# Designing a minibinder against a DUF5615 protein

Let's begin with a phenylalanine, its aromatic ring set on a strand near the end of the target chain, between a histidine and a leucine. The target is a DUF5615 domain-containing protein from Bacteroidota, possibly just one domain of it, and our binder has 67 residues. Every structure and binding effect we discuss is computed, and none is measured.

The target: MKFLIDAQLPKALAVFMREKGIDAVHTLELPNRNATKDSEIRMLSMANERIVISKDADFYDSYTAKQEPYKLVYLTIGNLSNKDLLHLFDKNLGHLMAVLERSSVVEMNQHFLITLF

The starting binder: NYVKLKVKKKDPAAKPQYEKGLSPKELKIFKKHQKKLIKKAKKVLKVKIKRGEVEEGEVPVPVVLFN

Co-folded model of the target and the binder:
Amino acid sequence: MKFLIDAQLPKALAVFMREKGIDAVHTLELPNRNATKDSEIRMLSMANERIVISKDADFYDSYTAKQEPYKLVYLTIGNLSNKDLLHLFDKNLGHLMAVLERSSVVEMNQHFLITLF
Amino acid sequence: NYVKLKVKKKDPAAKPQYEKGLSPKELKIFKKHQKKLIKKAKKVLKVKIKRGEVEEGEVPVPVVLFN
Repeated sequence: MKFLIDAQLPKALAVFMREKGIDAVHTLELPNRNATKDSEIRMLSMANERIVISKDADFYDSYTAKQEPYKLVYLTIGNLSNKDLLHLFDKNLGHLMAVLERSSVVEMNQHFLITLF
Repeated sequence: NYVKLKVKKKDPAAKPQYEKGLSPKELKIFKKHQKKLIKKAKKVLKVKIKRGEVEEGEVPVPVVLFN
């Protein structure tokens, strides 16, 4: 199971996931860094079967319209500190990955995880 | 705990159904967000019908409530 983390989220999330042995890449680690377009993120997601993690509703909209990216974690968290974001993932990563085995789009925030597709 | 929201095409007043009893904390969180969660589940059903993935019946929409 592989992840691609959108530039709006901190690079620390990708580092945290890699420290747990999970294949995670942040958008800033890509050749175009912070100039990486959403279309490139969707293309890399499809080509490499990387689950996109993003706060951007545009990825949710593109999934409903044309089933891109490959899979999506849609975060509806607002502005969390890096510490609170890492805590959210540390606490719930097991549930998140289990749901992603059978689902293509999940929404997660501080209160719930819901399977959308 | 784990909750499945079951929504039906033919039941516009569809209510959530629980697989297990919720703790008091989980029930409070669920009730606080219930209207929003049902709305999201109905949207999922609508999209699946439009895609031809479901014609009739119930669509489970799993929800994990965080303590």

That phenylalanine is the target's Phe112. The binder's third strand pairs with the target from His111 to Thr115, while its helix lies across Phe112 and Ile114 and reaches Tyr60. Mutations are always in the binder, and the contact partners we name belong to the target. Each candidate is built on the best design so far and compared with it.

## Pro62→Leu/Val64→Ile

With Pro62→Leu/Val64→Ile, the modelled interface improves. Both positions lie on the pairing strand. Leu62 adds a hydrogen bond to Thr115, plausibly using the backbone NH that proline lacks, while Ile64 retains valine's contacts with His95 and Leu113. We carry both forward.

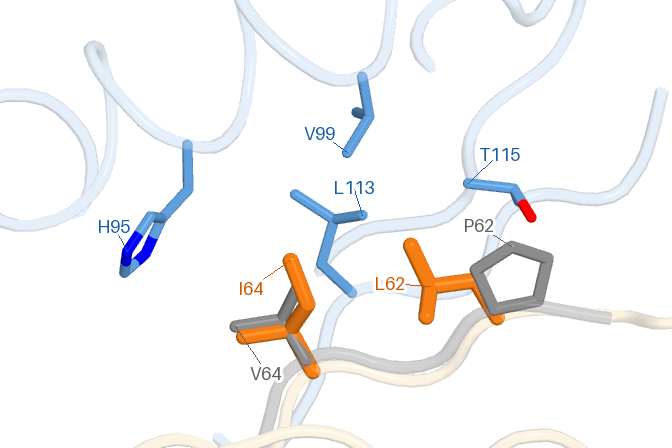
Pro62→Leu/Val64→Ile near His95, Val99, Leu113 and Thr115, with old side chains gray, new ones orange and target residues blue. Throughout, dashed lines are the polar contacts of just the one model drawn; the discussion ignores those that don't recur across predictions.

## Lys43→Tyr/Val44→Met/Arg51→Leu/Ile64→Leu

Computed binding falls sharply for Lys43→Tyr/Val44→Met/Arg51→Leu/Ile64→Leu. The binder adopts another pose, and all three helix positions lose contact, including Arg51's hydrogen bonds to the backbone of the target's Tyr63 and Thr64. Leu64 leaves Leu113 for Thr115.

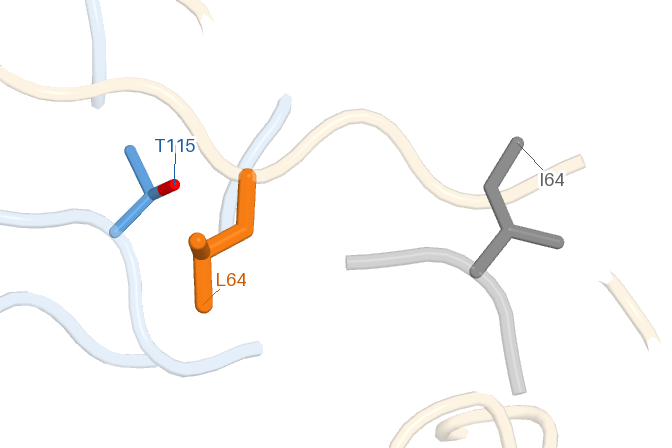
Ile64→Leu beside Thr115, with the old binder laid onto the new pose.

## Gly21→Lys/Leu62→Pro

The calculation strongly disfavors Gly21→Lys/Leu62→Pro and cannot place the binder reliably. Gly21 is a loop residue without lasting target contact. Proline removes the NH at 62, but the starting design docks with proline, so that explanation is incomplete.

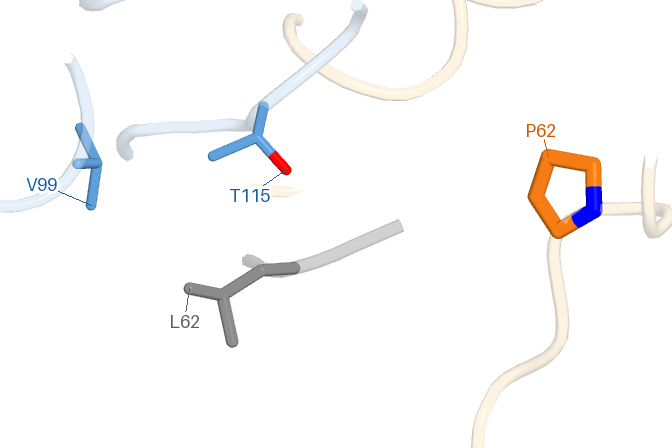
Leu62→Pro near Val99 and Thr115, overlaid on the earlier pose.

## Arg51→Glu/Phe66→Tyr

Arg51→Glu/Phe66→Tyr makes the modelled interface much worse, leaving the pose uncertain. Glutamate cannot donate arginine's hydrogen bonds. Phe66, just beyond the strand, nestles among Leu88, Asn92, Met108 and His111 to Leu113, a largely nonpolar pocket that may resist a hydroxyl.

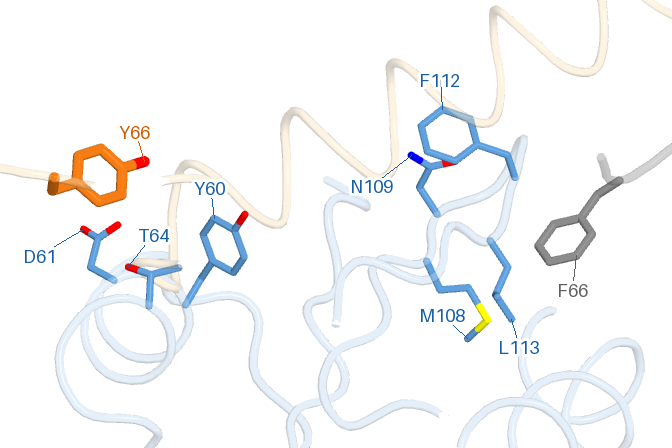
Phe66→Tyr on the earlier pose, with target residues including Met108, Asn109, Phe112 and Leu113.

## Glu53→Met/Leu65→Tyr

For Glu53→Met/Leu65→Tyr, computed binding drops steeply and no dependable pose emerges. Loop residue Glu53 has no stable partner, and strand residue Leu65 only grazes His111 and Phe112, so the contacts don't explain the loss.

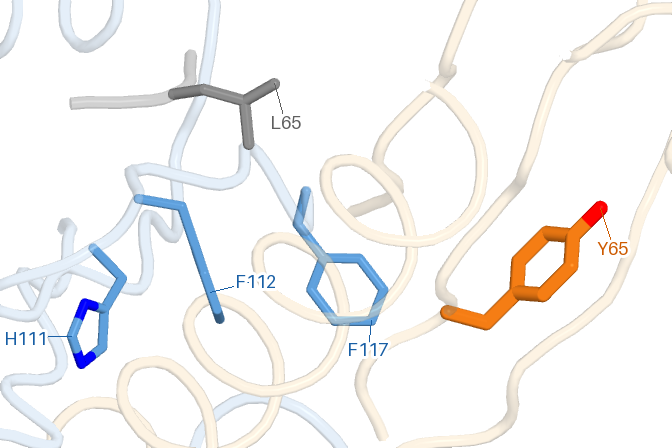
Leu65→Tyr near His111, Phe112 and Phe117, overlaid on the earlier pose.

## Val44→Gly/Phe66→Met

Val44→Gly/Phe66→Met is heavily disfavored, with the binder's placement unresolved. Glycine removes the side chain that meets Leu116 and Phe117 and may loosen the helix. Methionine is nonpolar, but lacks the flat ring that occupies the pocket.

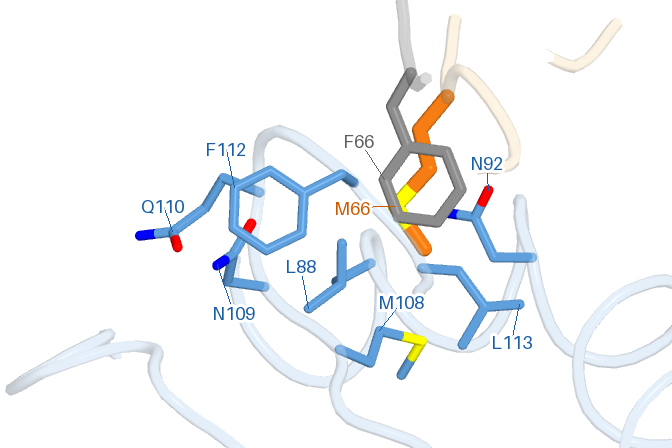
Phe66→Met among Leu88, Asn92, Met108, Phe112 and Leu113.

## Val47→Leu/Leu65→Asp

The modelled interface deteriorates badly with Val47→Leu/Leu65→Asp. The binder settles differently, and neither new residue holds a contact, whereas helix residue Val47 rests against Phe117. Aspartate, a charged residue and poor strand former, may unsettle the pairing.

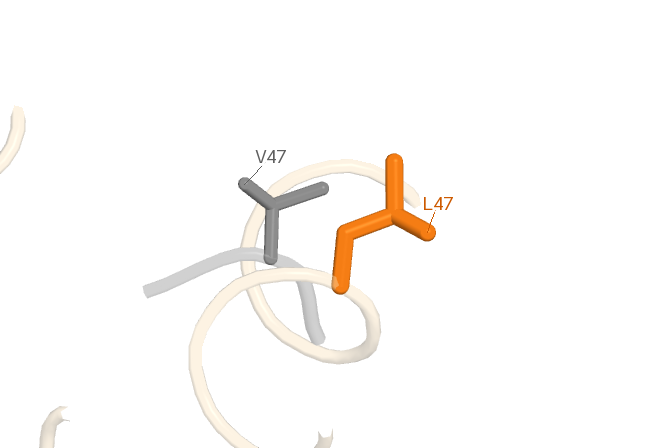
Val47→Leu with the old binder laid onto the new pose and no target residue close enough to draw.

## Val47→Ile/Phe66→Ser

Computed binding goes far down with Val47→Ile/Phe66→Ser. Both positions lose their partners as the pose shifts, and the binder's Leu37 and Lys40 lose packing against Ile114 and Glu107. Serine is probably too small and polar for the pocket.

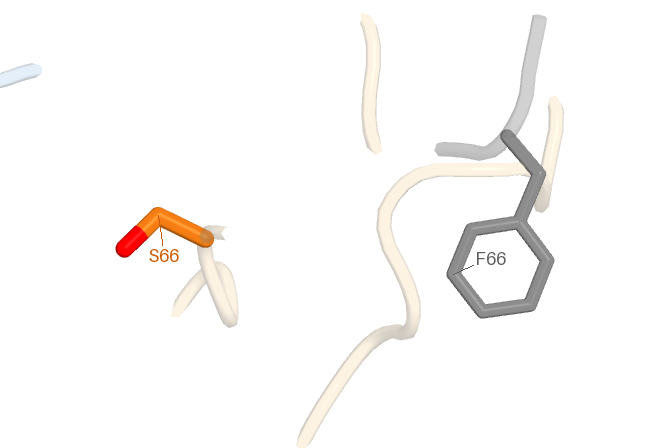
Phe66→Ser with the old binder laid onto the new pose and no target residue within drawing range.

## Lys48→Ile/Arg51→Leu/Leu62→Tyr/Ile64→Leu

Lys48→Ile/Arg51→Leu/Leu62→Tyr/Ile64→Leu is disfavored by the calculation. Strand pairing survives, and helix position 48 still brushes Phe117. However, Leu51 forfeits arginine's hydrogen bonds, and positions 62 and 64 lose packing against Thr115 and Leu113. A new contact between the binder's Tyr2 and Val99 evidently doesn't compensate.

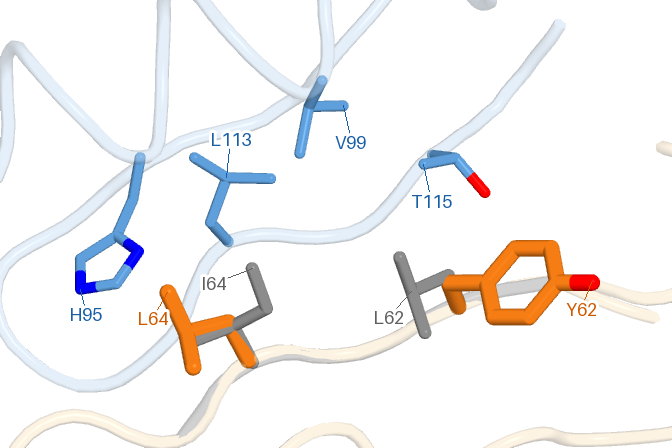
Leu62→Tyr/Ile64→Leu near His95, Val99, Leu113 and Thr115.

## Val63→Ser/Leu65→Ile

With Val63→Ser/Leu65→Ile, the modelled interface suffers greatly and the pose changes. Strand residue Val63 covers Ile114, but serine merely skims Thr115, and Ile65 finds no partner. Losing that nonpolar cover is a plausible cause.

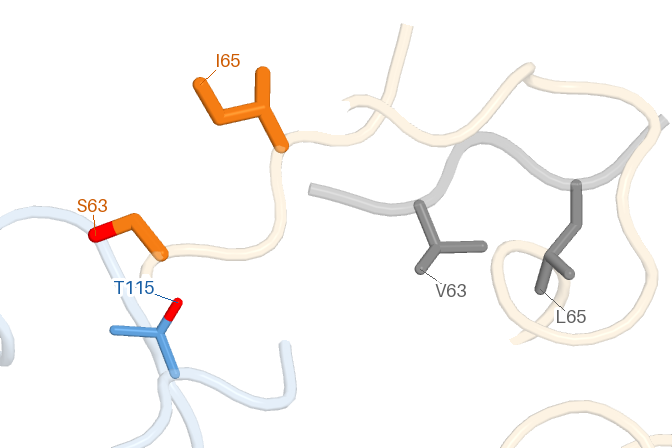
Val63→Ser/Leu65→Ile near Thr115, with the old binder laid onto the new pose.

## Leu37→Trp/Leu62→Arg

Leu37→Trp/Leu62→Arg sends computed binding sharply down, with no trustworthy pose. Leu37 reaches from the helix to Phe112 and Ile114, where tryptophan may not fit. Arginine could still supply the backbone bonds at 62, though we cannot separate the two effects.

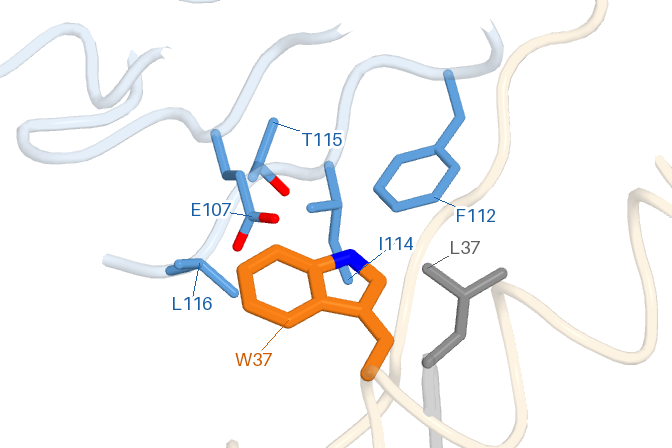
Leu37→Trp on the earlier pose, near Glu107, Phe112, Ile114, Thr115 and Leu116.

## Asn1→Gln/Leu62→Pro

Asn1→Gln/Leu62→Pro is strongly disfavored, and docking is uncertain. The binder's first residue has no persistent target contact. Proline at 62 has now accompanied large losses with different companions, which points toward the strand and its missing NH.

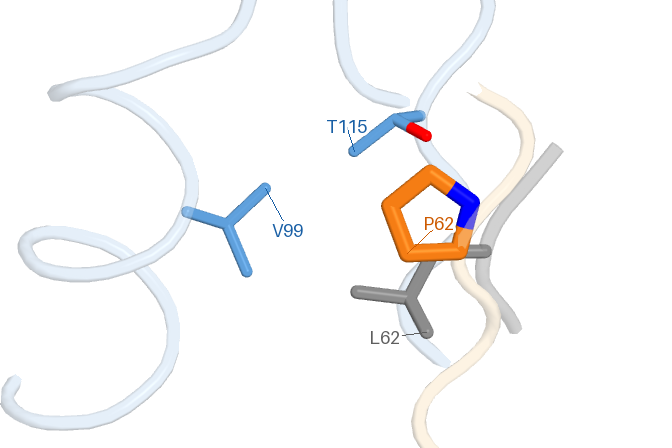
Leu62→Pro beside Val99 and Thr115.

## Ile64→Leu/Phe66→Trp

Computed binding goes down for Ile64→Leu/Phe66→Trp. In a shifted pose, Trp66 is out of the pocket and Leu64 trades His95 and Leu113 for Thr115 and Leu116. An aromatic ring alone seems insufficient, and this one may be too large.

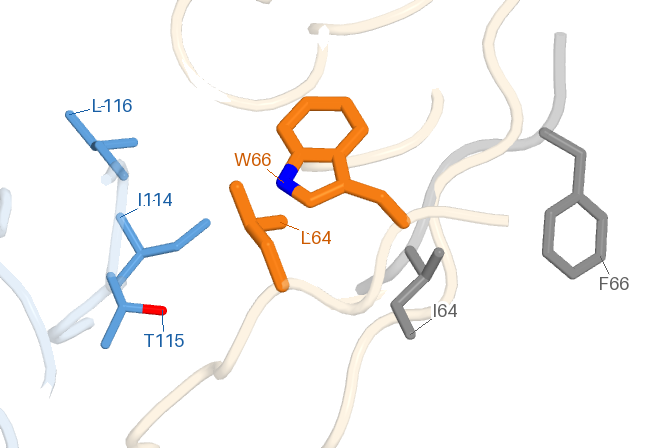
Ile64→Leu/Phe66→Trp near Ile114, Thr115 and Leu116, with the old binder laid onto the new pose.

## His33→Asn/Leu37→Trp/Val47→Leu/Val63→Glu

The modelled interface deteriorates severely with His33→Asn/Leu37→Trp/Val47→Leu/Val63→Glu. The three helix positions let go of His111, Phe112, Ile114 and Phe117. Glu63 forms a salt bridge with Arg102 in a different pose, apparently a poor exchange for that packing.

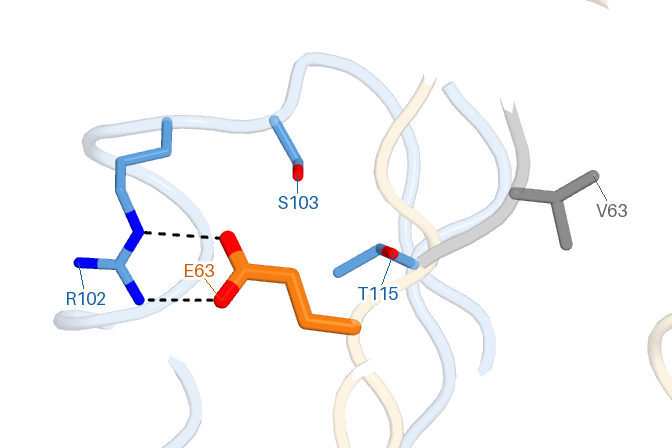
Val63→Glu near Arg102, Ser103 and Thr115, with the old binder laid onto the new pose.

## Leu37→Met/Leu62→Asp

Leu37→Met/Leu62→Asp lowers computed binding greatly and yields no convincing pose. Flexible methionine may fit Phe112 and Ile114 less snugly than leucine, and aspartate may weaken the strand beside Thr115.

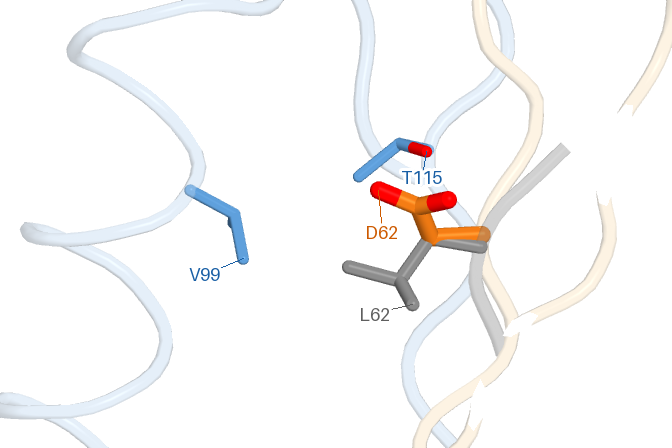
Leu62→Asp near Val99 and Thr115.

## Pro16→Ile/Lys43→Phe

The calculation favors Pro16→Ile/Lys43→Phe. Where Lys43 hardly reaches Tyr60, phenylalanine lies against both Tyr60 and Thr64 on a target helix, although Leu62 loses its packing with Thr115. The added nonpolar contact is the likely benefit, but Ile16, away from the interface on the second strand, could help the fold. Both stay.

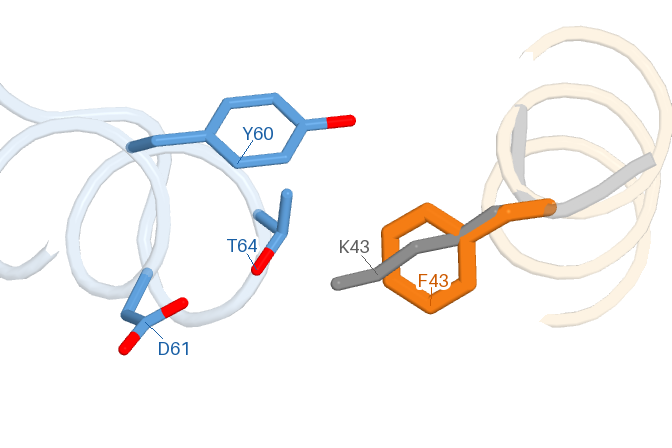
Lys43→Phe beside the target's Tyr60, Asp61 and Thr64.

## Leu37→Asn/Phe66→Tyr

With Leu37→Asn/Phe66→Tyr, the modelled interface is far poorer and the pose is in doubt. Both mutations bring polar groups to nonpolar contacts around Phe112, where burying them is probably costly.

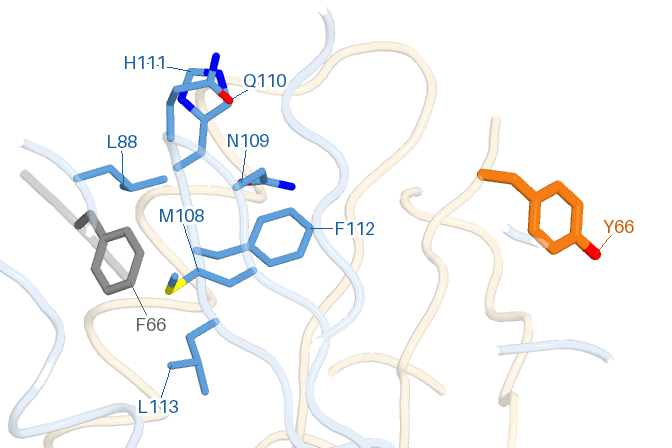
Phe66→Tyr on the earlier pose, near Leu88 and Met108 through Leu113.

## Val61→Ser/Leu62→Lys

Computed binding goes up with Val61→Ser/Leu62→Lys. On the strand, Ser61 maintains contact with Ile114 and adds a hydrogen bond to the Thr115 backbone. Lys62 preserves leucine's hydrogen bonds, suggesting that the backbone matters most there. The binder's Val47 also gains contact with the target's Thr64. We keep both mutations.

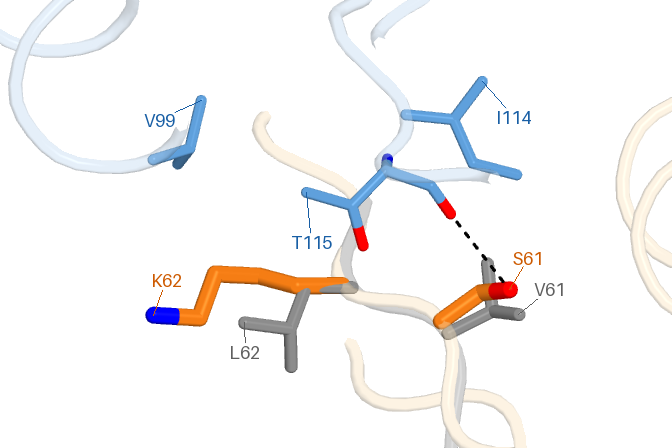
Val61→Ser/Leu62→Lys near Val99, Ile114 and Thr115.

## Lys8→Ser/His33→Asn/Lys39→Arg/Pro60→Glu

Lys8→Ser/His33→Asn/Lys39→Arg/Pro60→Glu improves the modelled interface. Asn33 stays against Phe112 but gives up His111, and Glu60 on the pairing strand lightly touches Thr115. Ser8 on the first strand and Arg39 on the helix have no lasting partners. The binder's Glu53 gains a hydrogen bond to Gln67, but the contacts single out no mutation as the cause. All four are kept.

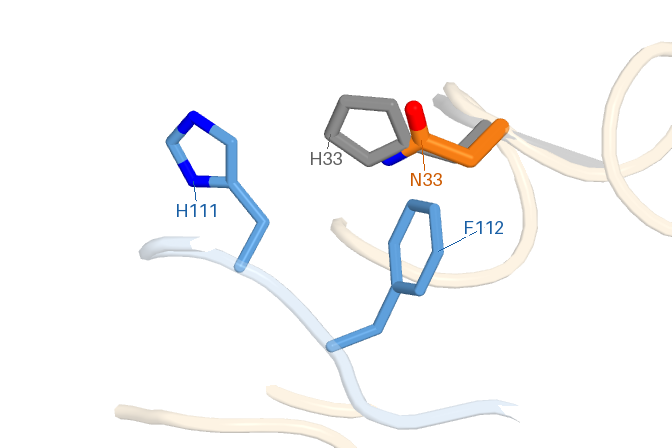
His33→Asn beside His111 and Phe112.

## What the target asks of a binder

That last candidate is the best overall, with a confidently modelled interface and predicted binding far better than at the start.

Its sequence: NYVKLKVSKKDPAAKIQYEKGLSPKELKIFKKNQKKLIRKAKFVLKVKIKRGEVEEGEVESKVILFN

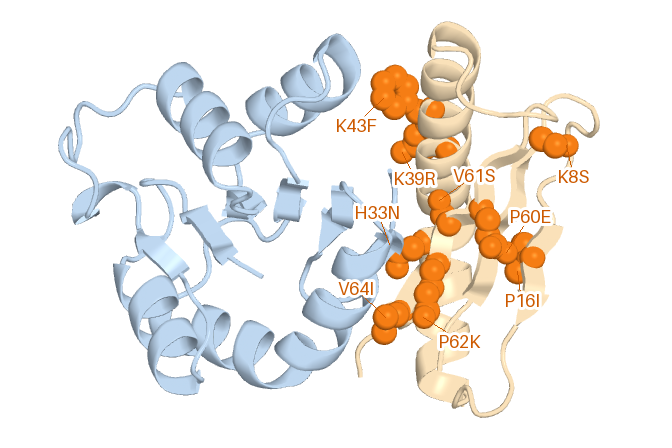
The final complex, with the target pale blue, the binder pale orange and side chains that differ from the start as orange spheres.

Mutations always arrive in groups, so the lessons for individual positions are inferences. The predictions favor a binder strand paired with the target from His111 to Thr115, ending with Phe66 in the pocket lined by Leu88, Met108 and Leu113. Along that strand, they favor a small hydrogen-bonding residue at 61, an available backbone NH at 62, and branched nonpolar residues at 63 and 64, facing Ile114 and Leu113 respectively.

On the binder's helix, they favor leucine at 37 against Phe112 and Ile114, phenylalanine at 43 against Tyr60, and compact valines at 44 and 47 against Phe117. Polar contacts complete the interface: Lys40 pairs with Glu107, Arg51 bonds to the backbone of the target's Tyr63 and Thr64, and Glu53 reaches Gln67.

The predictions argue against proline at 62, leucine at 64 and polar residues at 63. Every candidate that replaces Leu37, Val44, Val47, Arg51, Leu65 or Phe66 is disfavored, even when the substitute is chemically similar.